# Side-chain substitutions in a minibinder against a bacterial thioredoxin-domain protein

The target is a thioredoxin domain-containing protein from bacteria. Its site combines helices and neighbouring loops, and presents both nonpolar and charged side chains to a helical minibinder of 64 residues.

Target sequence: MTSPVSRRRFLSRTALAATALAATGGGGLLSVLLPRPARAAPVLGKAAPDFSATDIAGRAVRLADLRGNTVVLEWTNHLCPFVMKHYGGGNMQALQRDYTGKGVVWITVVSSAEGQQGHVTPAEAQRIVDEAKAAPTHKILDPKGTIGRAYAAKTTPHMFVIDPAGVLVYDGAIDDRPTARLEDLDGATSYVRAALDATLAGRPVAVPASQPYGCTIKYAKDAV

Starting binder sequence: MTAEEKLAKDGRTSEEDKKAVKAYEKIRREHPNPDIPEIYIIMLDQGFGLLFVMRFLLDVEEDQ

The two are predicted to dock like this:
Amino acid sequence: MTSPVSRRRFLSRTALAATALAATGGGGLLSVLLPRPARAAPVLGKAAPDFSATDIAGRAVRLADLRGNTVVLEWTNHLCPFVMKHYGGGNMQALQRDYTGKGVVWITVVSSAEGQQGHVTPAEAQRIVDEAKAAPTHKILDPKGTIGRAYAAKTTPHMFVIDPAGVLVYDGAIDDRPTARLEDLDGATSYVRAALDATLAGRPVAVPASQPYGCTIKYAKDAV
Amino acid sequence: MTAEEKLAKDGRTSEEDKKAVKAYEKIRREHPNPDIPEIYIIMLDQGFGLLFVMRFLLDVEEDQ
Repeated sequence: MTSPVSRRRFLSRTALAATALAATGGGGLLSVLLPRPARAAPVLGKAAPDFSATDIAGRAVRLADLRGNTVVLEWTNHLCPFVMKHYGGGNMQALQRDYTGKGVVWITVVSSAEGQQGHVTPAEAQRIVDEAKAAPTHKILDPKGTIGRAYAAKTTPHMFVIDPAGVLVYDGAIDDRPTARLEDLDGATSYVRAALDATLAGRPVAVPASQPYGCTIKYAKDAV
Repeated sequence: MTAEEKLAKDGRTSEEDKKAVKAYEKIRREHPNPDIPEIYIIMLDQGFGLLFVMRFLLDVEEDQ
């Protein structure tokens, strides 16, 4: 039983990145462009960003209405090889069934913009769920990227765990094997399973964050 | 390494695997530089099962 180099620490936390953003904000420009100096990102240990949507079956879903339940958000794109790994190998379906069986609300989100890889209609999304034998509680189409950008979701898959009080307790990868290889499912350390087990037991999540891996989410471009 | 050789390495020599290899090789001959999503869609349109295609493409494109 071997772990890959599971803790490739992403040094993007270096002061260089944060300092560069602050330093390049030159006084006058900063006062004009205040709206988004990286303060929009979700914060571990704080309330998860709220959202309201209609799932592919026509059901209204609002995060605020899910208090009392542990919630998983899974960003997905069925054409992404990293997503194919977890569904083709059965790992994602097993997680979904295991934890919805324990009362977890499992929500998959597609933030691929219209015309981009992974974009689907509700009917197409339902066929994918059925044919993959997937078991999410809800699937939400987010083609304008409103939900994805509120969570700063970066890749497919990108996983978030929200506790019954609505607090964000995990943000990161599904596991410690950042590959599209089916054989790397065996022996992987599942960060999501560990986060869910801890949250369901009322214990702190030991690894509350990791670097997500996968295909870049195909968000809609903002107007310039 | 060919798709047939990659599958044989994993012990996959079923009739469905052989049909999939033929379909895959035809797609690569007929489509200029197809990516995984394009091959995936074409193979689904040809009637291969979704989970089968997901596993098949990861096996034959394993250099990813």

Nothing here has been measured; the structures and the effects on binding are all computed predictions.

In the starting model, binder helix 3 lies against target His78, Leu79, Pro81, Met84 and Gln117. Helix 4 runs from target Ile128, Glu131 and Ala132, across Met84, Tyr87 and Gly88, to Leu182. Each variant is made from the running best, initially the starting design, and compared with it. A substitution carries forward only when its variant becomes the running best.

## Around target Met84

Changing binder Met54 to Tyr, in helix 4, is predicted to make it bind far worse. The methionine rests against target Met84, Tyr87 and Gly88, whereas the tyrosine variant cannot be placed on the target with confidence. A flexible chain probably adapts to this helical surface more easily than a rigid ring does.

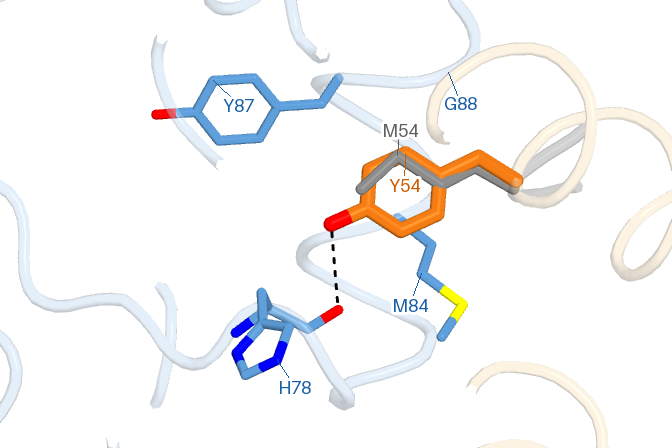
Binder Met54 to Tyr, with the old side chain in gray, the new one in orange, and target His78, Met84, Tyr87 and Gly88 in blue. Each close-up shows one of several predicted models, with close polar atoms joined by dashes; the text counts only contacts that most of the models share.

With Leu58 to Gln, one turn further along, the modelled binder appears to bind much less tightly. The leucine sits among target Pro81, Met84, Lys85 and Leu182, and no reliable complex emerges with glutamine. The two side chains are similar in size, so the likely cost is burying a polar amide in largely nonpolar surroundings.

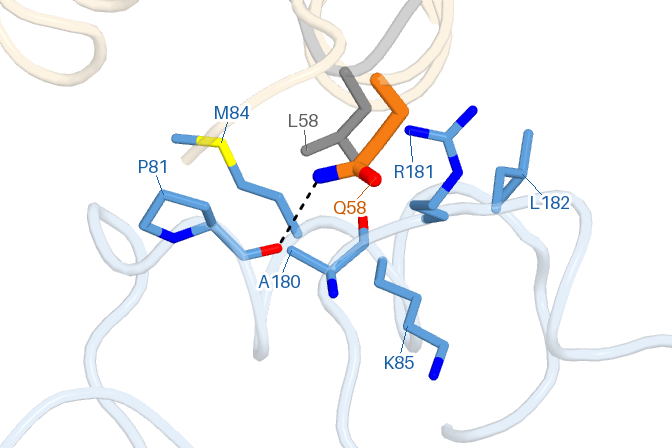
Binder Leu58 to Gln, with target Pro81, Met84, Lys85 and Leu182.

When helix 3 is modified through Ile36 to Tyr, the binder's predicted affinity holds about steady. Both side chains lie against target Pro81 and Met84, which suggests that a ring can supply the same nonpolar surface here. The running best keeps Ile36.

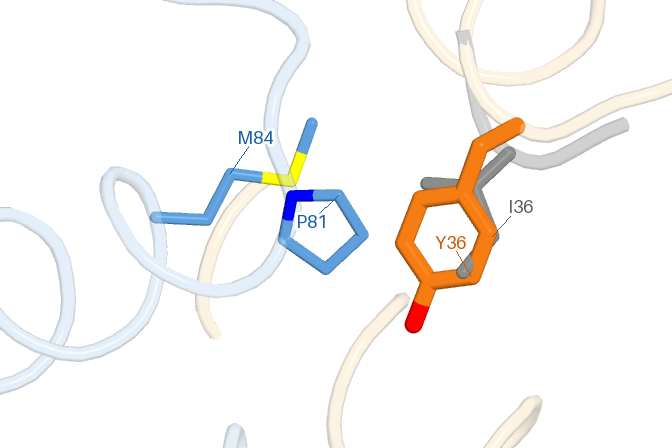
Binder Ile36 to Tyr, beside target Pro81 and Met84.

## Target Leu182 and Pro81

Asp59 to Ile, late in binder helix 4, improves predicted binding. The aspartate only grazes target Leu182, while isoleucine settles against it, giving a hydrophobic side chain a hydrophobic partner. Binder Glu62 also gains a salt bridge to target Arg181, which may contribute. This variant becomes the running best.

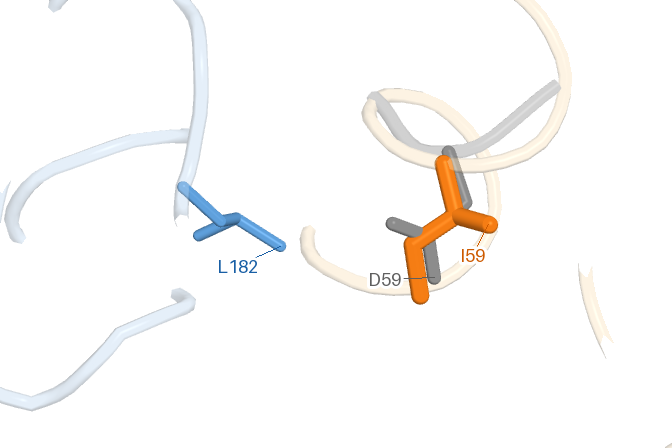
Binder Asp59 to Ile, beside target Leu182.

Changing Ile36 to Lys is expected to make the binder bind far worse. Isoleucine covers target Pro81 and Met84, but with lysine the binder's placement becomes uncertain. Since tyrosine is tolerated here, charge against this nonpolar patch is a more plausible cause than size.

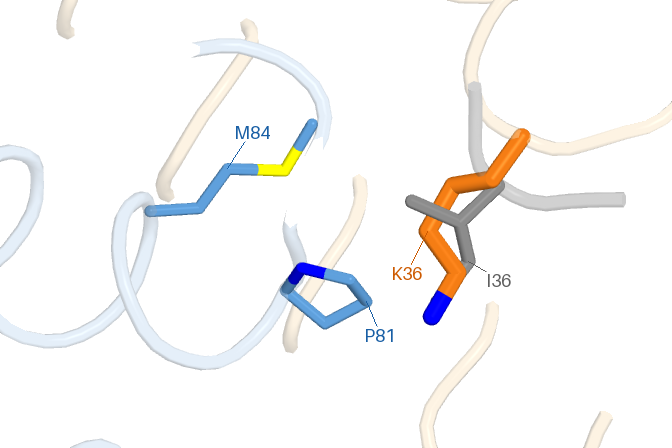
Binder Ile36 to Lys, with target Pro81 and Met84.

## Along binder helix 4

With Met54 to Tyr, now in the presence of Ile59, the binder appears in the model to bind less tightly. This time the tyrosine has a defined position, retaining methionine's contacts with target Met84, Tyr87 and Gly88 and adding a hydrogen bond to the backbone of target His78. However, binder Ile59 comes away from target Leu182. Accommodating the ring may shift the helix at a cost the hydrogen bond does not repay.

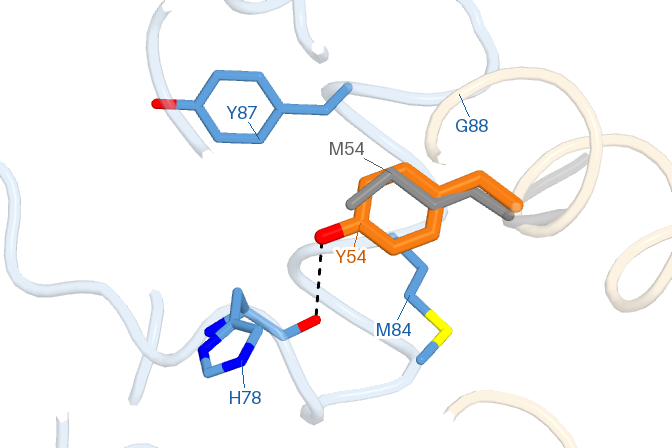
Binder Met54 to Tyr in the Ile59 background, with target His78, Met84, Tyr87 and Gly88.

The binder is next modified through Arg55 to Phe, and its computed affinity falls sharply. In the running best the arginine leans on target Leu182, and in the starting model it also hydrogen-bonds to the backbone of target Gly88. The phenylalanine variant has no dependable docking. The Leu182 contact alone does not explain this, though a slender chain with a polar tip may fit where a broad ring cannot.

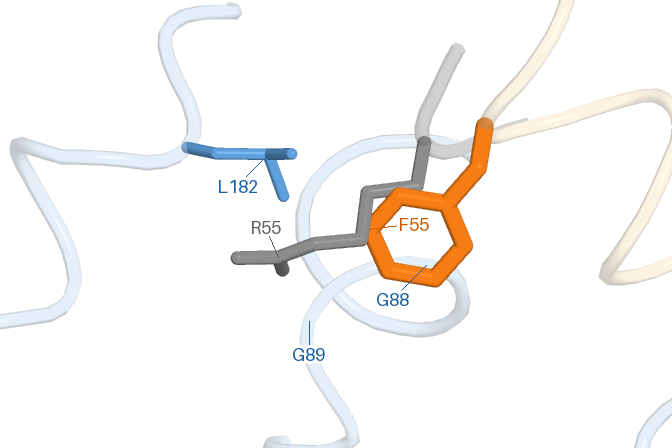
Binder Arg55 to Phe, near target Gly88, Gly89 and Leu182.

Leu58 to Trp greatly weakens predicted binding. The binder's leucine fits between target Pro81, Met84, Lys85 and Leu182, and with tryptophan the complex is no longer well defined. The indole is probably too large. Taken with the glutamine variant, this suggests that the position needs both nonpolar character and moderate size.

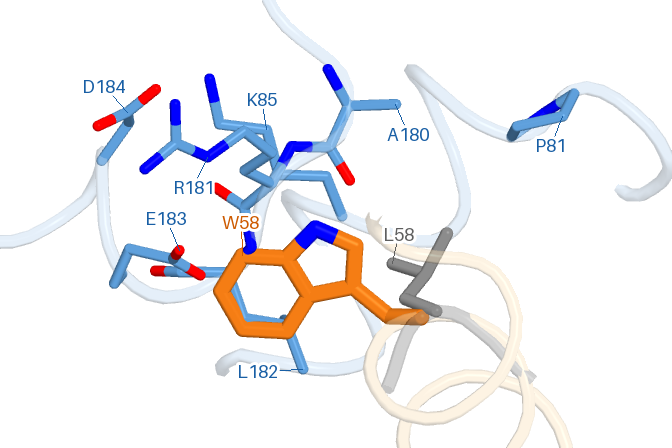
Binder Leu58 to Trp, laid onto the earlier design's pose, with target Pro81, Lys85 and Ala180 through Asp184.

## Around target Ala132

Changing Leu51 to Tyr, early in helix 4, makes the binder bind far worse in the prediction. Leucine contacts target Ala132, while tyrosine leaves the model without a convincing arrangement of the two proteins. Alanine allows a close approach, so there may be little room for a long ring and its hydroxyl.

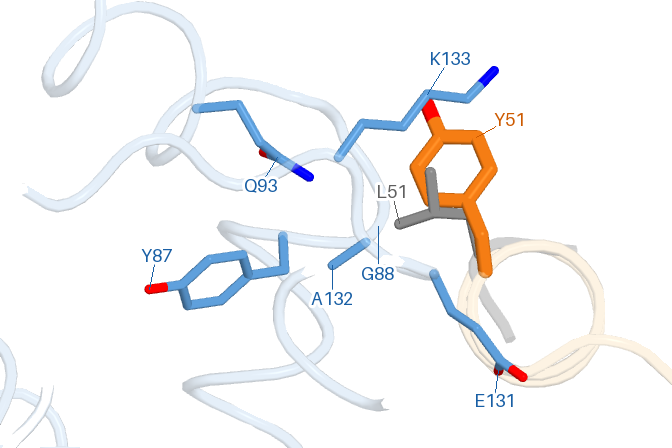
Binder Leu51 to Tyr, with target Tyr87, Gln93, Ala132 and their neighbours.

With Leu50 to Asn, the binder is predicted to hold the target less tightly. Leucine spans target Ile128, Glu131 and Ala132, but asparagine touches only Glu131. The loss of nonpolar packing at this end of helix 4 is the likely reason.

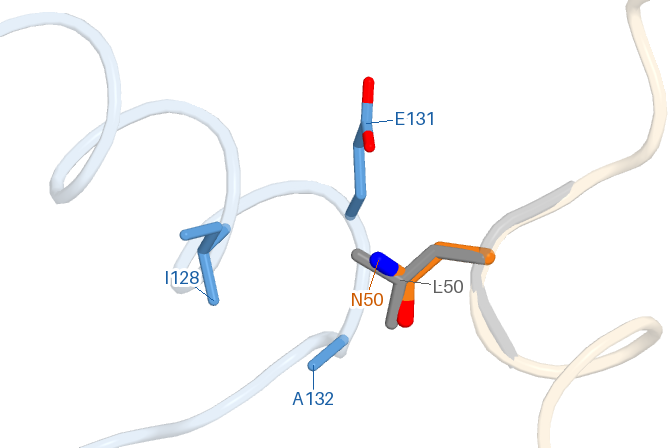
Binder Leu50 to Asn, with target Ile128, Glu131 and Ala132.

Modified through Leu51 to Ile, the binder keeps about the same computed affinity. Isoleucine preserves the contact with target Ala132, consistent with a position that accepts an aliphatic chain of leucine's volume more readily than tyrosine. Leu51 stays in the running best.

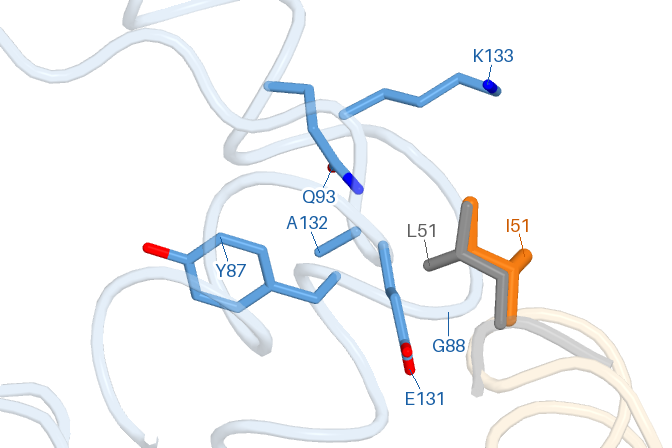
Binder Leu51 to Ile, with target Tyr87, Gln93, Ala132 and their neighbours.

## Binder helices 3 and 1

Tyr40 to Val, in binder helix 3, weakens predicted binding. Tyrosine lies across target His78, Leu79 and Met84, and valine keeps Leu79 and Met84 but falls short of His78. Contacts also shift elsewhere. Binder Pro37, Leu57 and Leu58 pick up target Gln117, Met84 and Gly88, respectively, while binder Leu50, Met54 and Leu58 lose target Ala132, Gly88 and Pro81. The small side chain may let the binder settle differently, so the cost cannot be assigned to His78 alone.

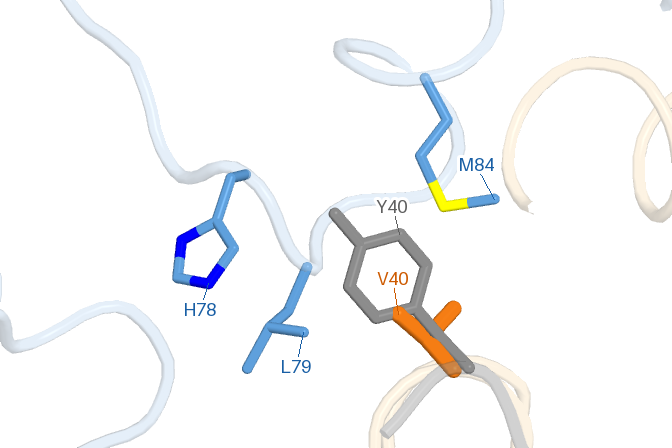
Binder Tyr40 to Val, with target His78, Leu79 and Met84.

Changing Asp10 to Lys, in helix 1, is predicted to make the binder bind better. Aspartate has no lasting contact with the target, whereas lysine forms a salt bridge with target Glu183. The longer reach and reversed charge both seem suited to this acidic loop residue. Lys10 joins Ile59 in the running best.

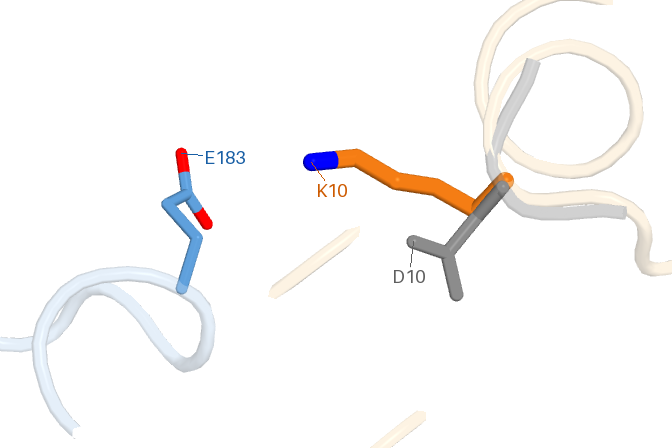
Binder Asp10 to Lys, beside target Glu183.

With Tyr40 to Ile, the modelled binder appears to bind about as tightly as before. Isoleucine keeps target Leu79 but gives up His78 and Met84. Binder Lys10 loses its salt bridge, and binder Leu50 trades its packing against target Glu131 and Ala132 for a backbone hydrogen bond to Glu131. Meanwhile, binder Pro37 and Leu51 reach target Gln117 and Lys133, respectively.

These gains may offset the losses, but the contacts do not clearly explain why isoleucine is tolerated when valine, tried before Lys10 was present, is not. The running best retains Tyr40.

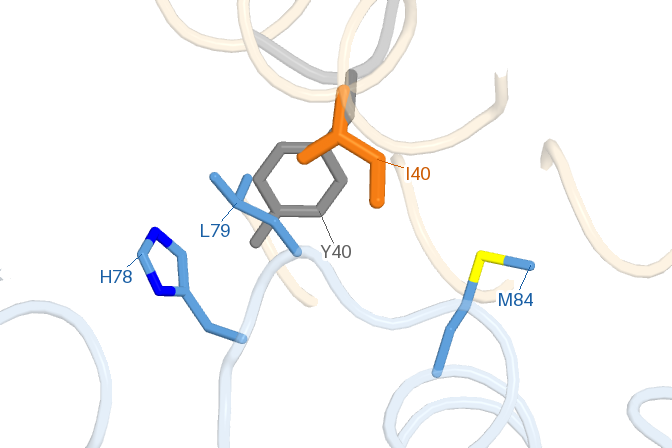
Binder Tyr40 to Ile, with target His78, Leu79 and Met84.

When helix 3 is modified through Leu44 to Lys, the binder's predicted affinity rises. The leucine makes no consistent target contact, while lysine pairs with target Glu131 in a salt bridge. Binder Pro37 gains target Gln117 and binder Leu51 gains target Tyr87, as binder Met54 releases target Tyr87 and Gly88. The new charge pair is the simplest explanation, although the repacking may matter too. This variant becomes the running best.

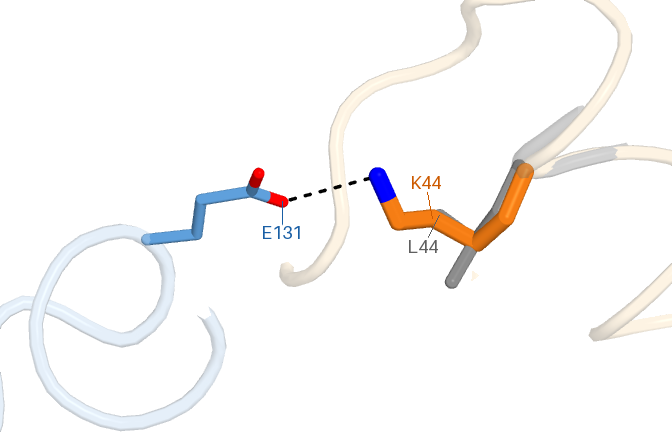
Binder Leu44 to Lys, beside target Glu131.

Ile36 to Gln weakens the binder's modelled binding. Glutamine still meets target Pro81 but loses isoleucine's contact with Met84. Binder Leu51 also leaves target Tyr87, and new contacts from binder Leu58 to target Ala180 and from binder Glu62 to target Arg181 apparently do not compensate. Alongside the tyrosine and lysine variants, this suggests that position 36 needs a substantial nonpolar face. Ile36 is retained.

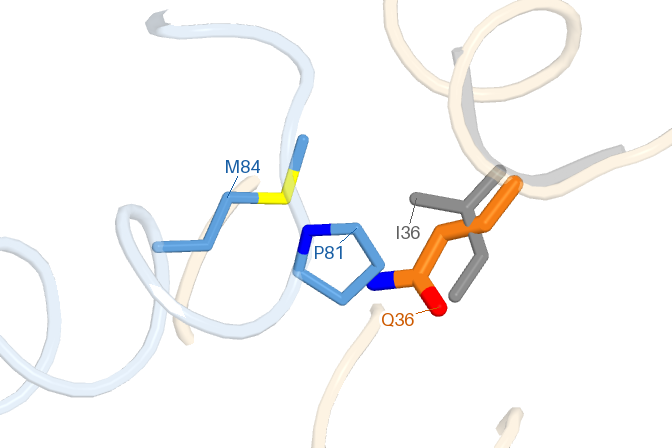
Binder Ile36 to Gln, with target Pro81 and Met84.

## The interface as a whole

The best design overall carries Asp10 to Lys, Leu44 to Lys and Asp59 to Ile. It is predicted to bind far better than the starting design, and its interface is modelled with confidence.

Final binder sequence: MTAEEKLAKKGRTSEEDKKAVKAYEKIRREHPNPDIPEIYIIMKDQGFGLLFVMRFLLIVEEDQ

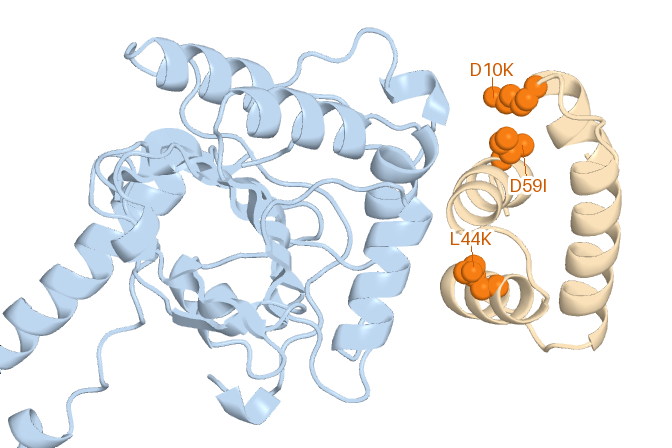
The whole final complex, with the target in pale blue, the binder in pale orange, and the substituted binder side chains Lys10, Lys44 and Ile59 as orange spheres.

The predictions favor a closely fitted, largely aliphatic face on binder helix 4. Leu58 sits among target Pro81, Met84, Lys85 and Leu182, and Met54 meets target His78 and Met84. Leu50 and Leu51 cover the area around target Ala132, with isoleucine an acceptable alternative at 51. Arg55 adds a hydrogen bond to the backbone of target Gly88. Isoleucine is preferred to aspartate at 59, although its contact with target Leu182 is not evident in the final model. Along this helix, avoid the large rings tried at 51, 54, 55 and 58, and polar amides at 50 and 58.

Binder helix 3 appears more tolerant of changes in shape. Position 36 takes isoleucine or tyrosine over target Pro81 and Met84, but fares worse with glutamine and far worse with lysine. Position 40, which joins binder Pro37 and Ile41 around target Leu79, accepts tyrosine or isoleucine, while valine is disfavored.

Around this nonpolar centre, the predictions favor complementary charges: binder Lys10 opposite target Glu183, binder Lys44 opposite target Glu131, and binder Glu62 opposite target Arg181. The designs that fare best preserve the central packing and add well-matched partners at its edges, from positions that previously made little or no contact.